Designing a minibinder against a Mesorhizobium phosphoribosyltransferase

The target is a phosphoribosyltransferase from Mesorhizobium: MGATTSSEVAERYAKRLVTFWREKLNNDAELKNFEFSFIVAPKSGSPFIAYEMSKILNLPLVVHNSKPKFEIDPAMFSSYFDALAQPPKNSVGLIVDDSTTGGAKAMKLIDDLKKFELKATEFLVVFEPEIKDPRLVLANKGVTLHSLVKFRATGKIEK

The starting binder: SEEEEKKLRKIKERLSKFLFKLYKFVKDKEEYEIAVKILREAVKRTEKENKVSIDVEIEFNDQ

Folding the sequences together gives this model.
Amino acid sequence: MGATTSSEVAERYAKRLVTFWREKLNNDAELKNFEFSFIVAPKSGSPFIAYEMSKILNLPLVVHNSKPKFEIDPAMFSSYFDALAQPPKNSVGLIVDDSTTGGAKAMKLIDDLKKFELKATEFLVVFEPEIKDPRLVLANKGVTLHSLVKFRATGKIEK
Amino acid sequence: SEEEEKKLRKIKERLSKFLFKLYKFVKDKEEYEIAVKILREAVKRTEKENKVSIDVEIEFNDQ
Repeated sequence: MGATTSSEVAERYAKRLVTFWREKLNNDAELKNFEFSFIVAPKSGSPFIAYEMSKILNLPLVVHNSKPKFEIDPAMFSSYFDALAQPPKNSVGLIVDDSTTGGAKAMKLIDDLKKFELKATEFLVVFEPEIKDPRLVLANKGVTLHSLVKFRATGKIEK
Repeated sequence: SEEEEKKLRKIKERLSKFLFKLYKFVKDKEEYEIAVKILREAVKRTEKENKVSIDVEIEFNDQ
């Protein structure tokens, strides 16, 4: 999907996502005790929504670099993430993006988090286009996808 | 066939992006219904122009 670059649109979506997420935490028994201490977003997506959410929730923002410009040391957090500080070990993040087609960005982000003993099991998006079945792919990796809008299209060629 | 699946996938991706663009400006329930109506008109045009049959489902979870 296209990146969200307008600060006004990003703020609107962030507010909708926060409202949606708070309602899920209050109403979903499986999430009742879920806690998280940072927002994490892929840099290659649209981190502006995640940035706005981090302000609303007053939580640190961690941005994932799936292809860093220079590989210095694969043991360093800064090789994979841009953040003011590395979250403490065993911290739990909430993954945020504007959309996800196949889940590949999120899966690489989660693998990189694990390298630093960080966890993320919940992925919040504005738009879920069910083209490559991202929900199933993410679920197989232990990640639950939550979306404001879900779109499914099925089709066939007419003869 | 792989060519037919590729064609359908591209059509689905274009329609998906179109809906996302429409959704950016949706402020209330009434505008959700307008966006769905506009998308369904685009689906009908796409079906006719490409000789395909397309069924779309849209779920809004922030209502």

All structures and binding outcomes here are computed predictions, not measurements.

1. Q: Binder V26 sits in the loop after the first helix and makes a backbone hydrogen bond with target R16. Is the predicted effect of V26S on affinity enhancing, neutral or detrimental? A: Neutral. Serine only grazes the target, while binder Y32 gains a hydrogen bond to R16, perhaps offsetting the lost one. The starting design remains the current lead.

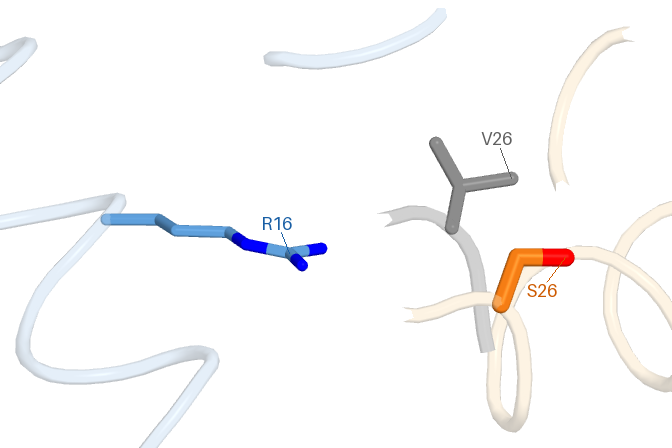
V26S near target R16, with the old side chain in gray, the new one in orange and target residues in blue. Here and below, any dashes link polar atoms that lie close in one sampled model; the text follows the consensus of the predictions, so the two can differ.

2. Q: Binder F20, on the first helix, rests against target D98, V126 and F127. Is the F20L variant predicted to bind worse? A: Yes, worse. Leucine keeps F127 and picks up target M1 and a backbone hydrogen bond with Y13, but loses D98 and V126. Its shorter, branched side chain probably cannot span the same patch.

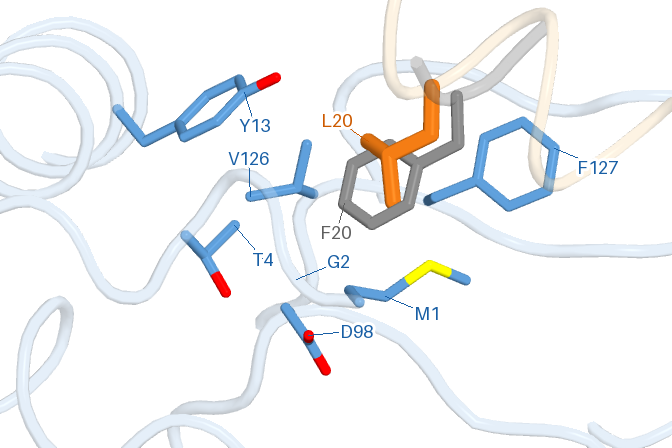
F20L among target M1, Y13, D98, V126 and F127.

3. Q: On the binder's strand, D55 and E59 pair backbone to backbone with target T154 and K150, while I58 brushes V149, K150 and F151. Does D55A/I58M/E59D make the modelled binder stickier? A: No, less sticky. The backbone pairing survives, D59 leans on K150, and binder D62 gains a salt bridge to target R16. These contacts don't explain the drop, and this variant cannot separate the mutations.

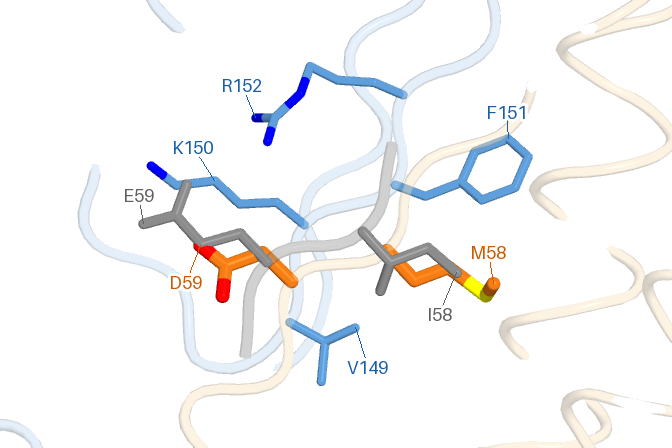
I58M and E59D beside target V149, K150, F151 and R152.

4. Q: Binder D62, in the tail, makes only glancing contact with target R16 and L148. Were the binder to carry D62M, how would it fare against the current lead? A: Likely worse. Methionine lies against R16, but removing a negative charge beside that arginine may cost more than the packing returns.

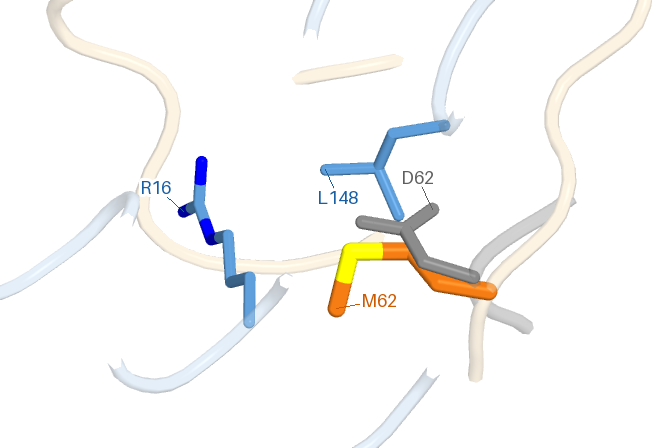
D62M beside target R16 and L148.

5. Q: Binder V56 points from the strand toward target F151 and touches it. Is V56A predicted to enhance affinity, leave it alone or harm it? A: Harm it. Alanine still meets F151, and binder L15 and S16 gain contacts with F151 and F127, respectively. The smaller side chain may fill the space less well, and alanine is also a poorer strand former than valine.

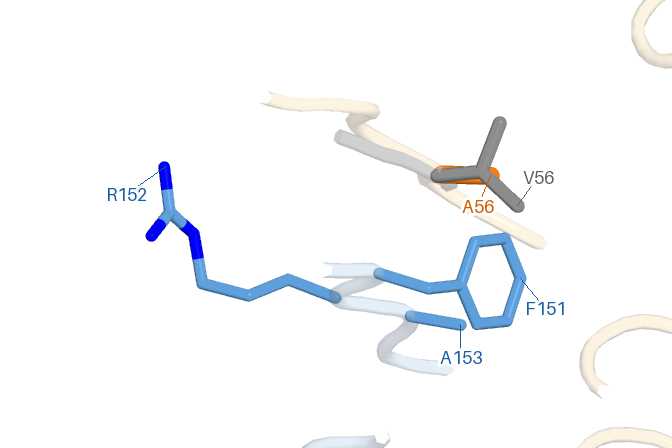
V56A next to target F151, R152 and A153.

6. Q: Binder S16, in the first helix, sits against target F151. Is the S16A variant expected to bind worse? A: No, better. Alanine contacts both F151 and F127. A small nonpolar side chain plausibly suits these aromatic rings, and alanine favors a helix. S16A is carried forward in the current lead.

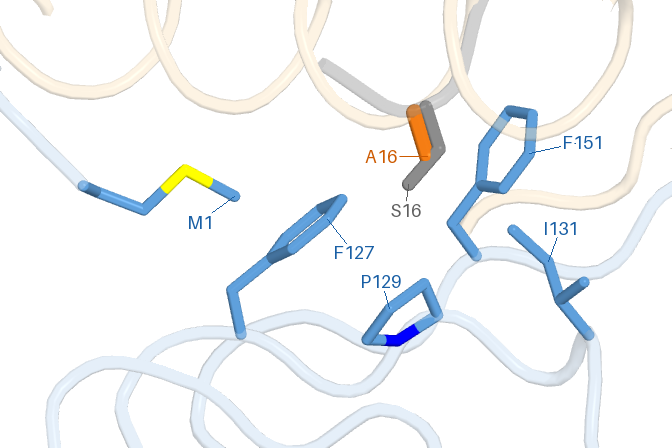
S16A facing target F127, P129, I131 and F151.

7. Q: In the current lead, binder F20 contacts target M1, D98 and F127. Does F20M make the binder stickier in the prediction? A: No, about equally sticky, so F20 stays. Methionine lies against target S99 and F127, and binder Y23 gains the F127 contact that A16 loses. A long, flexible chain may cover this patch better than leucine, though leucine was tried on a different lead.

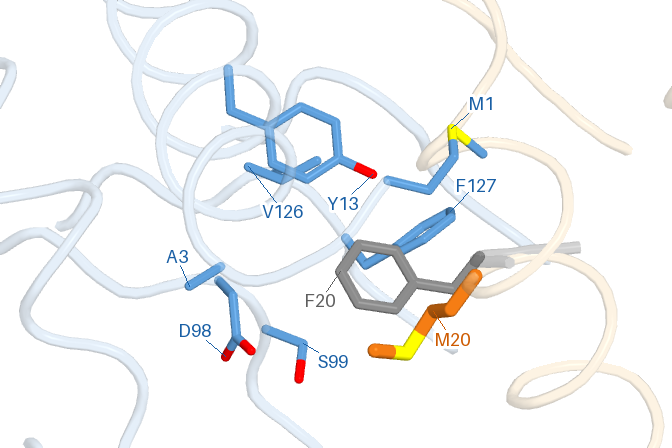
F20M among target M1, D98, S99, V126 and F127.

8. Q: Binder S53, on the strand, pairs with the backbone of target K156 and touches K156 and E158. How would a binder carrying S53P compare with the current lead? A: Likely worse. The backbone pairing disappears, leaving proline only loosely near the target, and binder L8 loses contact with K156. Proline has no amide hydrogen to donate and fits strands poorly, which probably accounts for the loss.

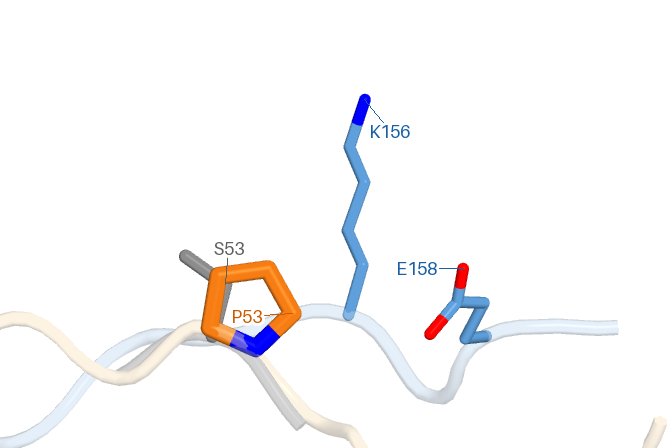
S53P alongside target K156 and E158.

9. Q: Binder I58 lightly brushes target V149, K150 and F151. On its own, is I58M enhancing, neutral or detrimental for predicted affinity? A: Detrimental. Methionine only skims K150 and F151, and binder S53 loses its packing against K156, although D62 again forms a salt bridge with target R16. The branched isoleucine may hold the strand in shape better. This mutation could also have contributed to the drop in variant 3.

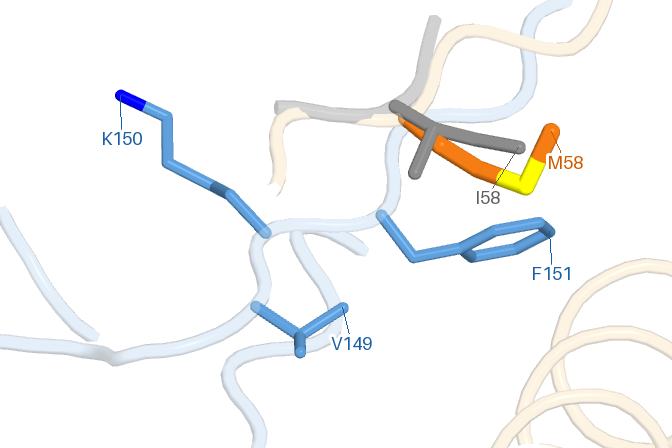
I58M near target V149, K150 and F151.

10. Q: Binder K27, in the loop after the first helix, is in faint contact with target R12 and R16. Is the K27E variant predicted to bind worse? A: Yes, worse. An acid near arginines looks attractive, but glutamate stays just as peripheral and forms no salt bridge. The contacts offer no explanation for the decline.

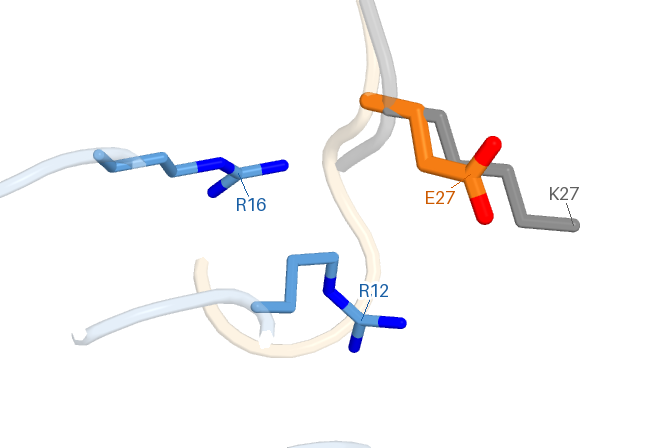
K27E near target R12 and R16.

11. Q: Binder K24 ends the first helix, touching target Y13 and hydrogen bonding through its backbone to R12 and Y13. V26 has its backbone bond to target R16, and E57 pairs with the backbone of target R152. Does K24L/V26S/E57D make the modelled binder stickier? A: Yes, stickier. L24 nestles against target A3, T4 and Y13, while D57 keeps the pairing and adds packing and a salt bridge with R152. S26 hardly engages the target. Since V26S alone was neutral earlier, the nonpolar packing or the charge pair may be responsible, but neither is isolated. All three mutations join the current lead.

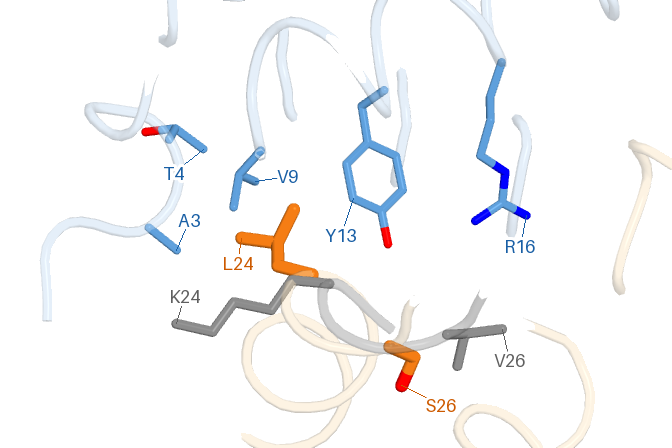
K24L and V26S with target A3, T4, V9, Y13 and R16.

12. Q: Binder L19, on the first helix, lies against target F127 and F151. With L19F, how would the binder fare relative to the current lead? A: Likely far better. Phenylalanine meets the same partners, so the gain probably comes from a larger aromatic surface fitting their rings more fully. Binder L24 and S26 also gain backbone hydrogen bonds to target Y13, and binder F20 reaches M1, while V56 loses touch with F151. L19F is carried forward.

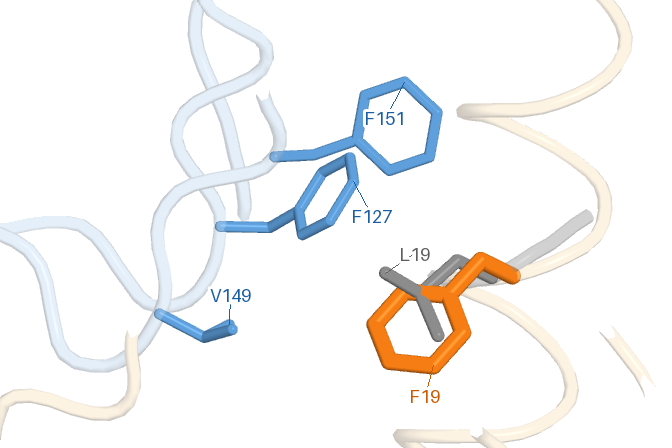
L19F facing target F127, V149 and F151.

13. Q: Binder S26 now makes a backbone hydrogen bond with target Y13. How does S26Q classify for predicted affinity: enhancing, neutral or detrimental? A: Neutral, and S26 stays. Glutamine keeps the same bond. Together with the earlier valine-to-serine swap, this suggests that the side chain here matters little.

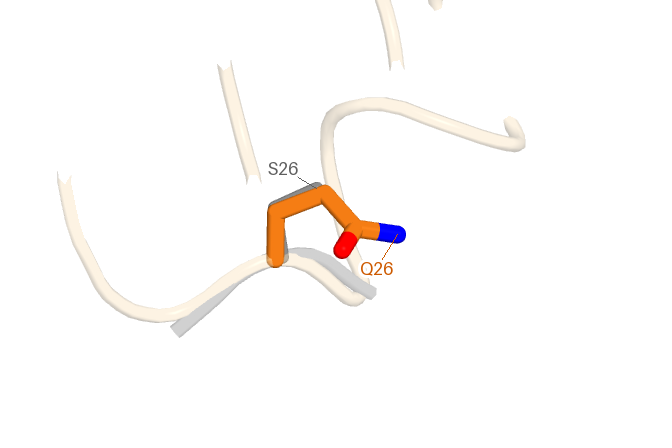
S26Q in the binder's loop, with no target residue close enough to be drawn.

14. Q: Binder A16 touches target F127 and F151. Is the reversion A16S expected to bind worse? A: No, about equally, and A16 stays. Serine contacts both rings, though binder F20 loses target M1 and V126, and S26 loses its bond to Y13. Alanine's earlier advantage seems to depend on context, perhaps mattering less once F19 occupies the same patch.

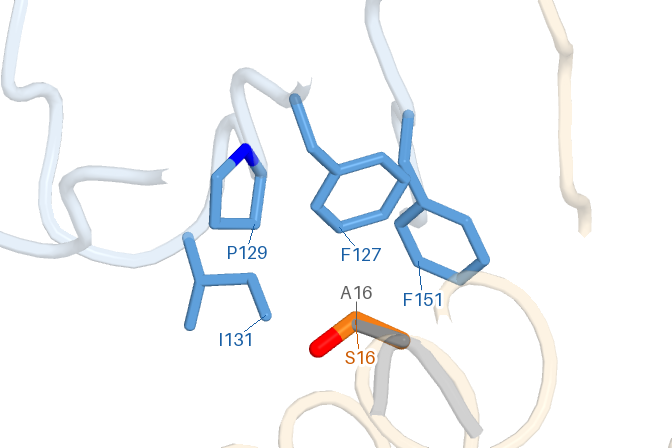
A16S facing target F127, P129, I131 and F151.

15. Q: Binder K51, in the loop just before the strand, forms a backbone hydrogen bond with target E158. Is K51G predicted to make the binder stickier? A: No, about equally sticky. Glycine preserves the bond, so the lysine side chain appears dispensable. Elsewhere, binder Y32 stops packing against target R16 with no evident penalty. The current lead is unchanged.

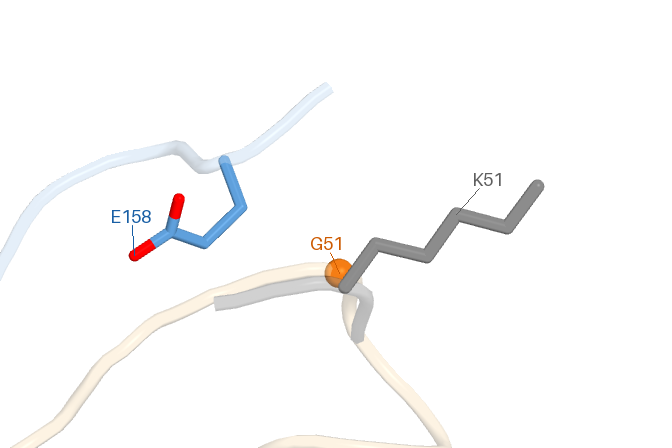
K51G beside target E158.

16. Q: Binder E4, near the start of the first helix, leans on target I157. Were the binder to carry E4R, how would it compare with the current lead? A: Likely on par, so E4 stays. Arginine also leans on I157, suggesting that the contact uses the side chain's hydrocarbon stem and is indifferent to charge.

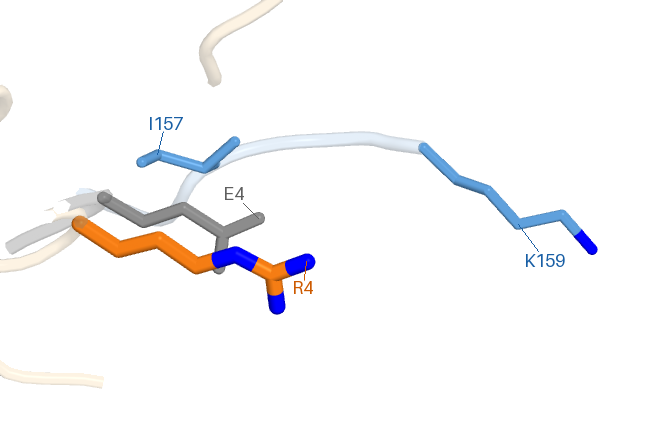
E4R near target I157 and K159.

17. Q: Binder S53 pairs with the backbone of target K156 and touches K156 and E158. Is the computed effect of S53Y on affinity enhancing, neutral or detrimental? A: Neutral, and S53 stays. Tyrosine retains the same contacts despite its bulk. Set beside the proline result, this suggests that the position needs an intact backbone bond more than any particular side chain.

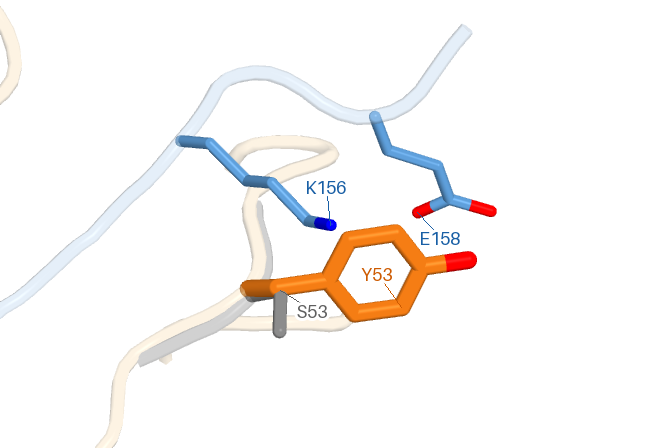
S53Y alongside target K156 and E158.

18. Q: Binder I54, on the strand, only skims target T154 and G155. Is the I54V variant predicted to bind worse? A: No, about equally, so I54 stays. Valine is just as marginal to the interface and keeps the branching that suits a strand, which may be all this position needs.

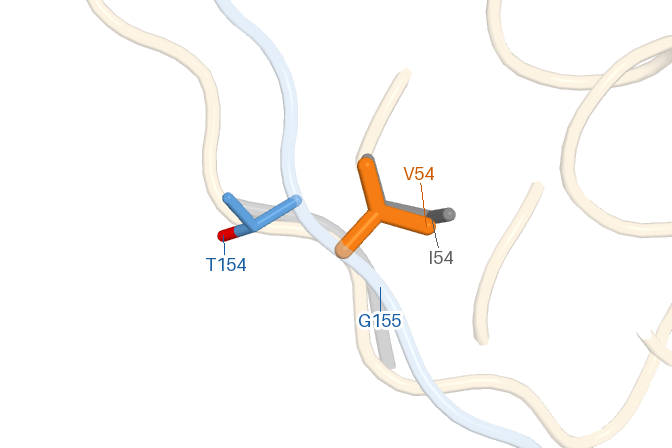
I54V near target T154 and G155.

The best design overall is variant 12, which carries S16A/L19F/K24L/V26S/E57D and is predicted to bind far better than the start, with a confidently modelled interface: SEEEEKKLRKIKERLAKFFFKLYLFSKDKEEYEIAVKILREAVKRTEKENKVSIDVDIEFNDQ

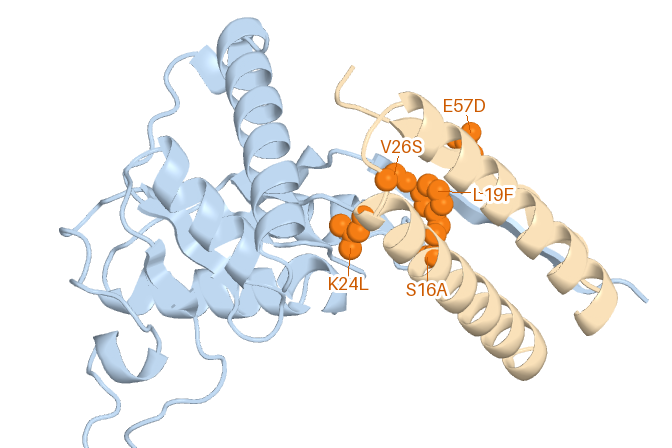
The final complex, with the target in pale blue, the binder in pale orange and the side chains that differ from the start as orange spheres.

So what does this target want? The predictions favor a helix that covers target F127 and F151 with nonpolar side chains. Phenylalanine at binder position 19 gives the largest predicted gain, with a small residue at 16, alanine or, in the later context, serine. Position 20 favors the reach of phenylalanine or methionine over leucine. Binder Y23 and L24 extend the contact to target Y13, although L24 was only tried in combination.

The predictions also favor an unbroken binder strand pairing with the target's backbone between L148 and E158, through binder positions 51, 53, 55, 57, 59 and 61. Branched side chains suit 56 and 58. Acidic residues complement the target's arginines in the final model, with binder D57 and E59 meeting R152 and D62 meeting R16, though only the acid at 62 was changed alone.

Binder positions 4, 26, 51 and 54 tolerate the substitutions tried, and 53 accepts tyrosine. The changes to avoid, by these predictions, are proline at 53, leucine at 20, alanine at 56, methionine at 58 or 62, and glutamate at 27, where a nearby arginine is not enough to make an acid pay off.